The starting design was a 75-residue minibinder that laid two helices against nicotinamide riboside kinase 1 from Psoroptidia, mainly along a helical stretch near the target's C-terminus.

Target sequence: MSENQKLEKKIREFAQKNHWIVIGISGCTNSGKTNICQFLEKKLDPLVIIHQDKFFREEDDPEHIWIDLENNKRHQNWEIVQSVDWNRMLEKIYEIVQNPANKMPSFLVIDGHIIYNYKPLREIFDQKYFIEIDDKQTIFKRRIQRDYIPPDPPGYFDQYVWPMYLKNKEDLKDQKDITMIDGSLDKESIFELILNDLGRKLFNKLKYNLS

Starting binder sequence: MDKEEEEEEEMEEAEEKLDKEMMEMFPELLELLDKRSHMDDSDEFRAMARVLMDFFIALAEVRRRRRRKRRERRR

Structure prediction before any mutation:
């Protein structure tokens, strides 16, 4: 059993023991995942957020897979699981769930564009959401308004970001426990859908445990 | 009816469905809390009930804001 598989088992064990509800928020880049996490943080207490984006490998990490773009330019592929230091991310998750929260239950929200594509993470979530956007132009416009490090070279979005989003989404089709959310809806509609779904599922668990 | 009107009508129907679901769950939660108010409840039960109440309050607040915004756009 790999170090990360052992860590994933410990995370599940301690999250149950210490009454953590673990929620995944995934979706295409710039789909509003961070806004959803911030909204939940304001409405649910206590809630801790882990962003996958904080665990990307350093630019010069030899584990990066490099890709060739137009005009002999090379760039790291940030859209694949190899771009993320999953061990460091799992260690942080483990650090959080080891501790009993002051209030029971506590919420851990993990957001990231490929958190369901990395097998050792799939099993830690109590609830999984995926913010789906099918309009390439909408995502492109949102992406060019953000400051990426390193900056997107010409062609990177069209050749890798969008096609890899489609591939990474297709690779999730065998996971039947992911709730797909229409990301083209306004933010408040998306908040309402997630609150209603999560509340209903928690209420059903409460009813079941009392029966 | 134009596309914007169709989209607004579909949103209103979805909101009405969510209203109905919330209205069904909330009385069940209140009944459950009432049945347990005279018993020695576990800390786990009270904690979960508090969280569910927070969910219902947050949901109602979001829905109220959306209905207000929709009325303002129609004026």
């Amino acid at each position: 059993m790999s170090e990360n598989q052992k860590l994933e088992k410990k995370i599940r064990e301690f999250a149950q023991k210490n009454h953590w509800i673990v929620i995944g928020i995934s979706g295409c880049t710039n789909s509003g995942k961070t806004n959803i996490c911030q909204f939940l943080e304001k409405k649910l207490d206590p809630l801790v957020i882990i962003h996958q984006d904080k665990f990307f490998r350093e630019e010069d990490d030899p584990e990066h897979i490099w890709i060739d773009l137009e005009n002999n330019k090379r760039h790291q592929n940030w859209e694949i699981v190899q771009s993320v230091d999953w061990n460091r991310m799992l260690e942080k998750i483990y650090e959080i769930v080891q501790n009993p929260a002051n209030k029971m239950p506590s919420f851990l929200v993990i957001d990231g564009h490929i958190i369901y594509n990395y097998k050792p993470l799939r099993e830690i979530f109590d609830q999984k959401y995926f913010i789906e956007i099918d309009d390439k132009q909408t995502i492109f416009k949102r992406r060019i308004q953000r400051d990426y490090i390193p900056p997107d070279p010409p062609g990177y979005f069209d050749q890798y970001v969008w096609p890899m989003y489609l591939k990474n989404k297709e690779d999730l089709k065998d996971q039947k426990d992911i709730t797909m959310i229409d990301g083209s809806l306004d933010k408040e509609s998306i908040f309402e859908l997630i609150l209603n779904d999560l509340g209903r599922k928690l209420f059903n668990k409460l009813k079941y445990n009392l029966s | 009816m134009d596309k914007e009107e169709e989209e607004e009508e579909e949103m209103e129907e979805a909101e009405e469905k969510l209203d109905k679901e919330m209205m069904e769950m909330f009385p069940e939660l209140l009944e459950l809390l009432d049945k347990r108010s005279h018993m020695d409840d576990s800390d786990e039960f009270r904690a979960m009930a508090r969280v569910l109440m927070d969910f219902f309050i947050a949901l109602a607040e979001v829905r109220r804001r959306r209905r207000r915004k929709r009325r303002e756009r129609r004026r």

The binder's second helix supplied a hydrophobic core, with Met48, Val51, Leu52 and Phe55 covering a target surface that included Leu44, Phe107, Leu195, Leu202 and Leu206. On its first helix, Met25 and Leu29 rested against the target's Phe203. Salt bridges bordered this core, joining the binder's Glu21, Glu28 and Glu61 to the target's Arg200, Lys207 and Lys43, and its Arg63 and Arg66 to the target's Glu192. All structures and binding effects described here were computed and would need experiments to confirm them.

Each design was compared with the baseline, the best binder up to that point, which at first was the starting sequence.

The first design combined L18I, F55Y and K69A, and the predicted effect was negative. It could not be placed reliably on the target. Phe55 had sat among the target's Leu44, Phe107, Leu195 and Leu198, where a tyrosine hydroxyl might struggle to find a partner. Alanine also could not replace Lys69's salt bridge to the target's Glu188, and isoleucine altered the side chain facing its Glu192 and Asn196.

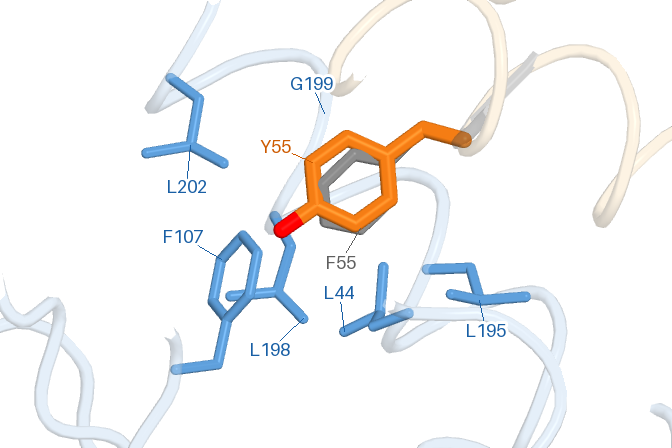
F55Y is shown with target Leu44, Phe107, Leu195 and Leu202, with the old side chain gray, the new one orange and target residues blue. Each close-up shows one of several predicted models, with close polar atoms joined by dashes; the discussion ignores those that don't recur across predictions.

M25F, E28D and S37K were predicted to be tolerated, leaving the baseline unchanged. Phe25 kept methionine's contacts with the target's Arg200 and Phe203 and also reached Gly199. The shorter Asp28 lost the salt bridge to the target's Lys207, while position 37 stayed clear of the interface. Gain and loss may have cancelled.

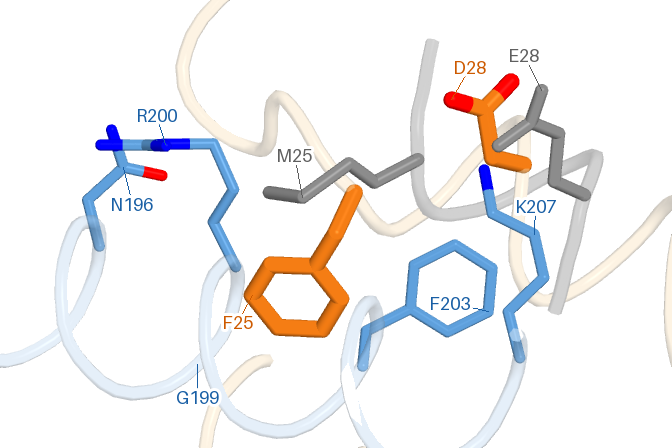
M25F and E28D are shown with target Gly199, Arg200, Phe203 and Lys207.

For E28Q, D54Y and R66N, the predicted effect was negative. No dependable binding arrangement emerged, but the neutral replacements could not have kept Glu28's salt bridge to the target's Lys207 or Arg66's to its Glu192. Asp54 had only grazed the target's Lys43.

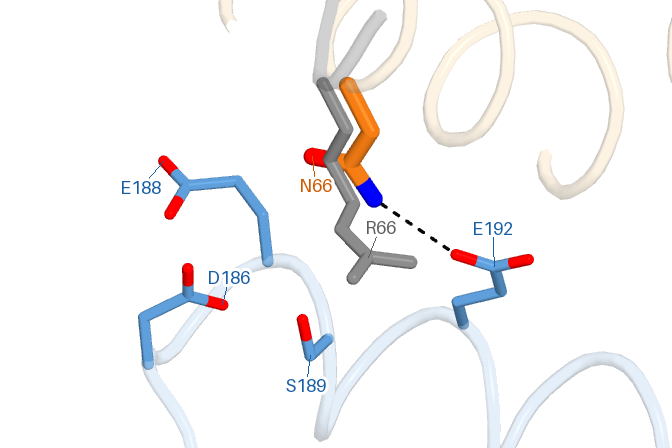
R66N is shown with target Glu188, Ser189 and Glu192.

Together, M48D, L52F and L59H were predicted to be damaging, and the binder's position became uncertain. Aspartate brought a charge to a site beside the target's Pro105 and Leu206, and phenylalanine added bulk against its Leu202 and Phe203. Histidine replaced a leucine lying along the target's Glu192 and Asn196. Any of these could have disturbed the fit.

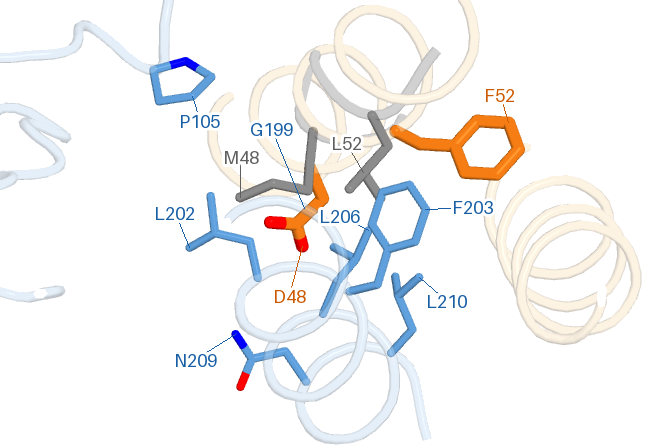
L52F and M48D are shown with target Pro105, Leu202, Phe203 and Leu206.

A negative effect was predicted for L32R, F55K and E61Q. With no trustworthy model of the complex, one plausible explanation was the cost of burying Lys55 among the target's leucines. The design also put a charge where Leu32 had met the target's Leu210 and removed the one pairing Glu61 with its Lys43.

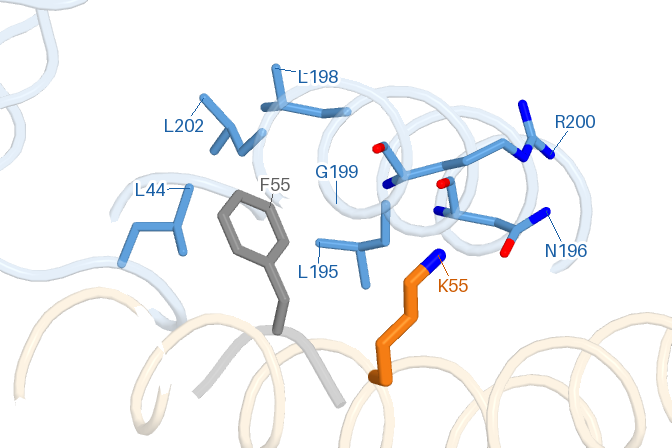
F55K, laid onto the baseline's pose, is shown with target Leu44, Leu195, Leu198 and Leu202.

The design carrying E21D, A58D and R66F was predicted to be tolerated, although its placement was doubtful and it was not adopted. It shortened the acid paired with the target's Arg200, put another near its Lys43, and gave up Arg66's polar bonds to its Ser189 and Glu192. The contacts did not explain why this cost so little.

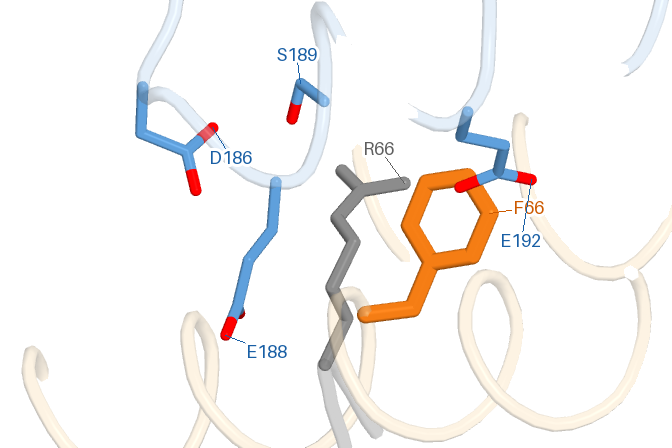
R66F, laid onto the baseline's pose, is shown with target Glu188, Ser189 and Glu192.

E21R, L29A and V62T were predicted to be damaging. The geometry was unresolved, but the mutations would set a positive charge opposite the target's Arg200, trim a contact with its Phe203, and introduce a hydroxyl where Val62 had touched its Phe39.

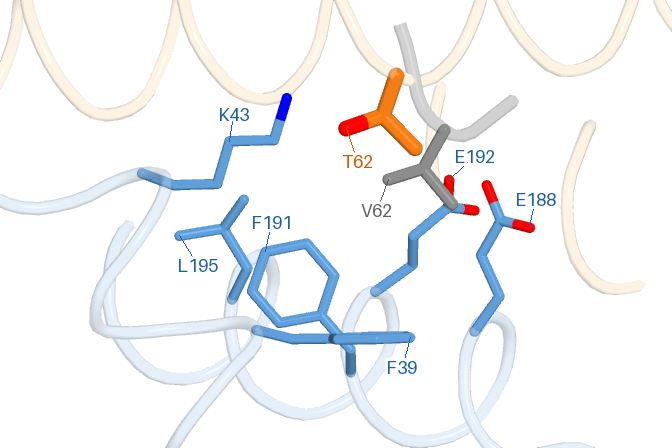
V62T is shown with target Phe39, Glu188, Phe191 and Glu192.

With R50I, F55Y and R66Y, the predicted effect was negative, and the binder found no convincing position. Arg50 had made no lasting contact, so suspicion fell on the hydroxyl at core position 55 and on the loss of Arg66's salt bridge to the target's Glu192. The earlier tolerance of a design containing R66F made the hydroxyl somewhat the likelier cause.

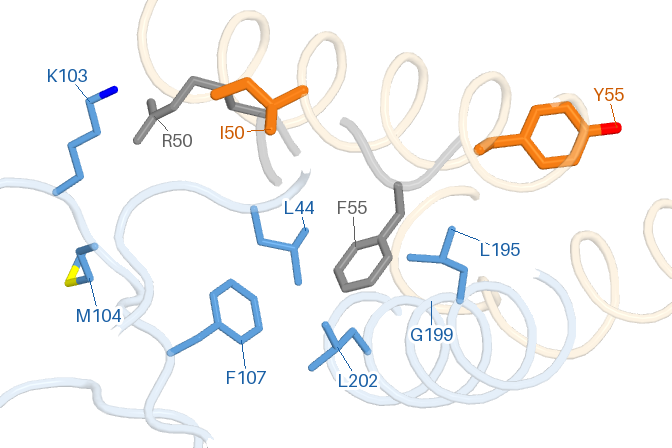
F55Y and R50I, laid onto the baseline's pose, are shown with target Leu44, Lys103, Met104 and Phe107.

The pair E21Q and F45D had a neutral predicted effect and was not kept. Gln21 lost glutamate's bonds to the target's Asn196 and Arg200, while the binder's Asp45 still touched the target's Leu206 and Leu210. Elsewhere, the binder's Glu44 gained a hydrogen bond to the target's His19, and Phe55 lost contact with its Leu202. Position 45 may have been exposed enough to accept a charge.

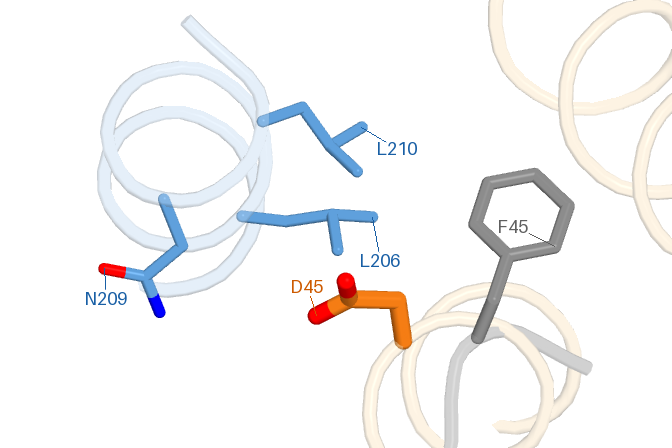
F45D is shown with target Leu206, Asn209 and Leu210.

Combining L52Y, F55Y and V62H was predicted to be damaging and gave no credible docked structure. All three mutations placed larger, more polar side chains against hydrophobic target residues: Leu202 and Phe203 at binder position 52, Leu44 and Phe107 at 55, and Phe39 at 62. Crowding and buried polar groups could both have contributed.

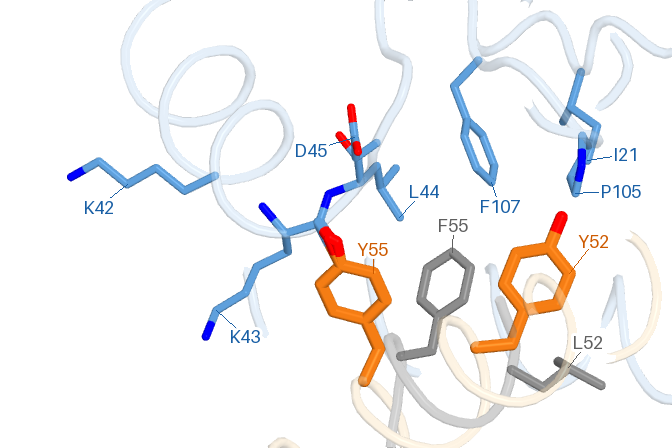
F55Y and L52Y are shown with target Ile21, Leu44, Pro105 and Phe107.

M25F, L52I and K69R were predicted to be tolerated, without displacing the baseline. The mutations preserved hydrophobic character beside the target's Phe203 and positive charge near its Glu188, though the model was too uncertain to show whether those contacts survived.

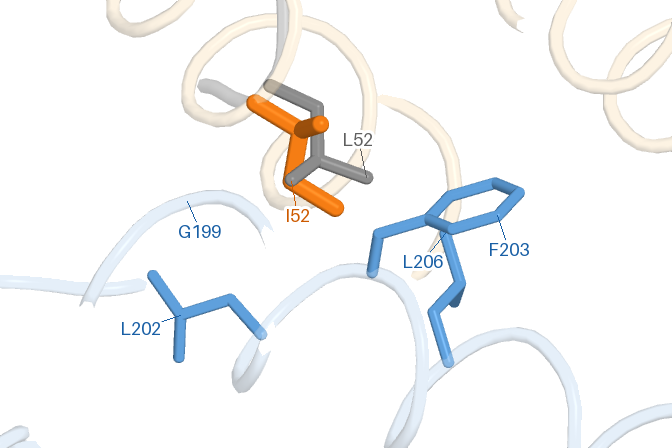
L52I is shown with target Gly199, Leu202, Phe203 and Leu206.

The predicted effect of M48L with L59E was negative, and the binding mode was unclear. Leucine is less adaptable than the methionine that had fitted against the target's Pro105 and Leu206. Glu59 would replace a hydrophobic contact with a charge next to the target's Glu192, inviting repulsion.

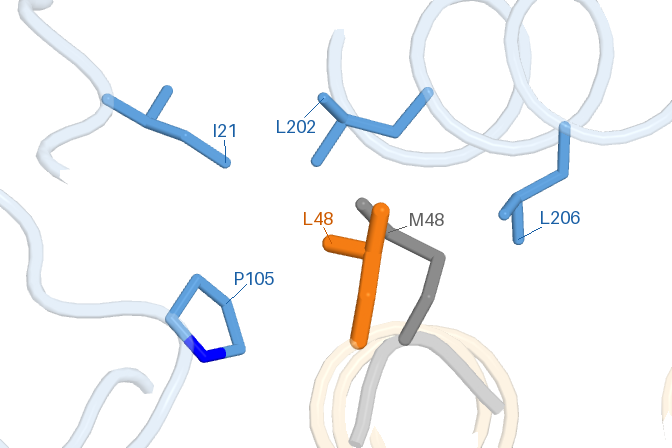
M48L is shown with target Ile21, Pro105, Leu202 and Leu206.

M25F, F55I and K69R were predicted to be strongly advantageous, and this design became the baseline. Ile55 stayed against the target's Leu44, Leu195, Leu198 and Gly199 but no longer reached Phe107 or Leu202. Phe25 added the target's Gly199 to its contacts, and Arg69 formed salt bridges with both Asp186 and Glu188. The binder's Leu18 shifted toward the target's Ser189 and Leu193, while Glu21 lost its hydrogen bond to the target's Asn196.

M25F and K69R had brought no gain alongside L52I, which pointed toward F55I, although L52I could have masked their benefit. A compact, wholly nonpolar side chain may have seated the helix better, consistent with the poorer designs containing tyrosine or lysine there.

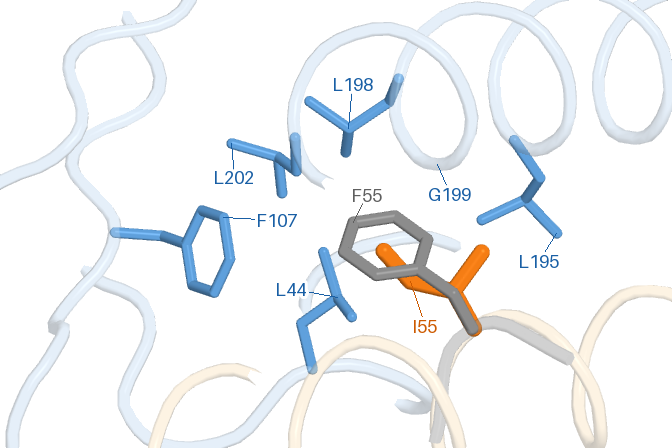
F55I is shown with target Leu44, Phe107, Leu195, Leu198, Gly199 and Leu202.

Adding V62M and R75Q had a positive predicted effect, and both were carried forward. Like valine, Met62 touched the target's Phe39, Phe191 and Glu192, but it no longer met Glu188. Gln75, at the binder's tip, made no persistent contact. A backbone hydrogen bond appeared between the binder's Met23 and the target's Asn196, while Glu61's salt bridge to the target's Lys43 disappeared. Flexible methionine may have suited the aromatic patch better, but the contacts gave no clear explanation.

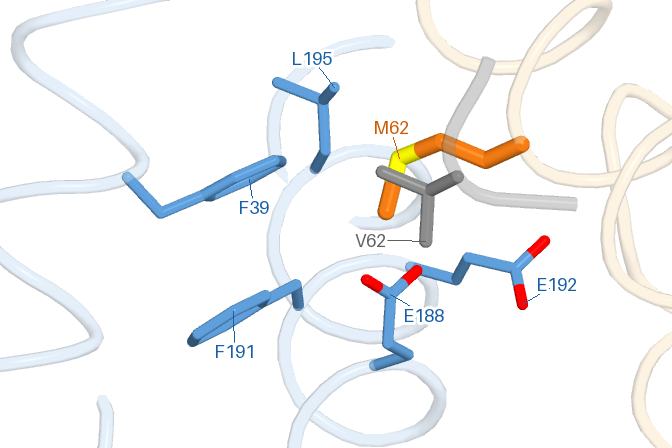
V62M is shown with target Phe39, Glu188, Phe191, Glu192 and Leu195.

On this baseline, R36Q, L52I and E72A were predicted to be damaging. Gln36 still touched the target's Leu210, and position 72 remained outside the interface. Ile52 kept the target's Leu202 and Phe203 but exchanged Gly199 for Leu206, and the binder's Leu18 drew away from the target's Ser189 and Leu193. Branching close to the backbone may have shifted the helices, although an earlier design containing L52I had been tolerated.

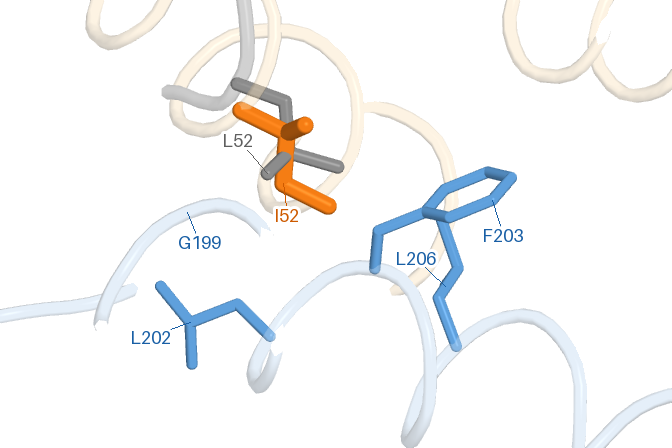
L52I is shown with target Gly199, Leu202, Phe203 and Leu206.

For F45W, M48F and L59D, the predicted effect was strongly negative, and no reliable complex was obtained. Bulkier rings replaced two side chains sharing the target's Leu206, which could have crowded that end of the interface. Asp59 put an acid where leucine had lain against the target's Glu192, Leu195 and Asn196, echoing the earlier L59E design.

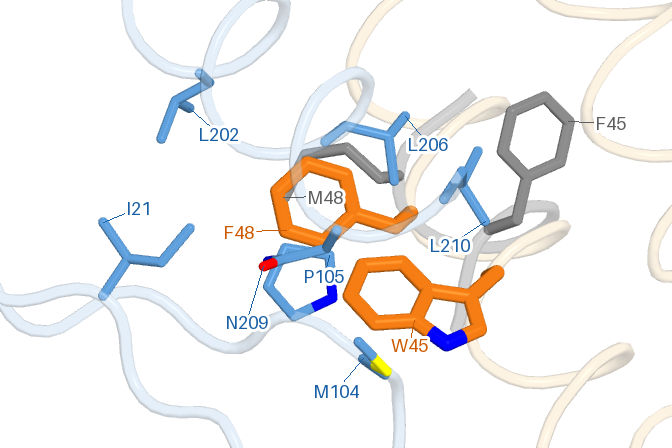
M48F and F45W are shown with target Pro105, Leu202, Leu206 and Leu210.

E10I, A14R and A47G were predicted to be advantageous and were retained. Ala14 had scarcely reached the target's Leu185, whereas Arg14 lay against both Leu185 and Leu193, presumably using the hydrocarbon part of its long side chain. Ile10 made no stable contact, and Gly47 only brushed the target's Met104, which alanine had touched more fully. The binder's Glu21 regained its hydrogen bond to the target's Asn196. The wider coverage at position 14 was a plausible source of the gain, though it was not tested alone.

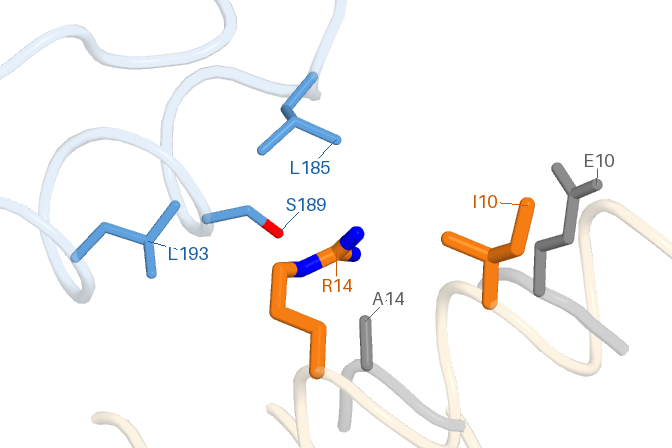
A14R and E10I are shown with target Leu185, Ser189 and Leu193, with the old binder laid onto the new pose.

This design was the best overall, with a confidently modelled interface and a large predicted advantage over the start. It carried E10I, A14R, M25F, A47G, F55I, V62M, K69R and R75Q.

Final binder sequence: MDKEEEEEEIMEEREEKLDKEMMEFFPELLELLDKRSHMDDSDEFRGMARVLMDIFIALAEMRRRRRRRRRERRQ

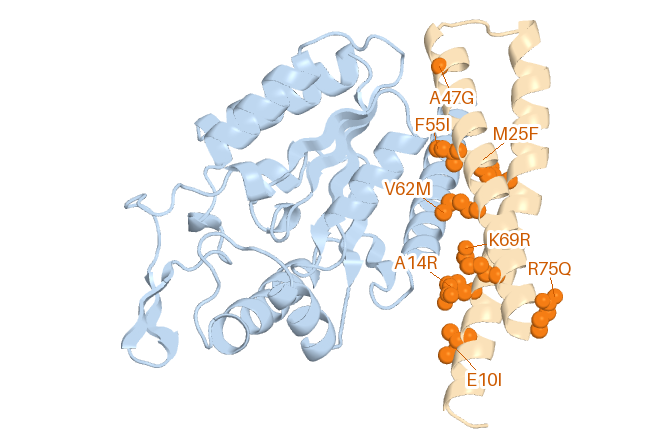
The final complex is shown with the target pale blue, the binder pale orange and the side chains that differ from the start as orange spheres.

Because mutations always came in groups, preferences at single positions remained inferences. The predictions favored a closely fitted hydrophobic core on the binder: Ile55 against the target's Leu44, Leu195 and Gly199, Leu52 against its Leu202 and Phe203, Met48 against its Leu206, Leu59 beside its Leu195, and Met62 against its Phe39 and Phe191. On the first helix, they favored Phe25 and Leu29 around the target's Phe203, and a long side chain at 14 reaching its Leu185 and Leu193.

At the rim, the favored binder matched the target's charges, with glutamates facing Lys43, Arg200 and Lys207 and arginines facing Glu188 and Glu192, although some of these pairs could be lost with little predicted cost. The predictions argued against polar or charged groups at binder positions 55, 59 and 62, especially acids at 59, against replacing Met48 or enlarging Leu52, and against a positive charge facing the target's Arg200.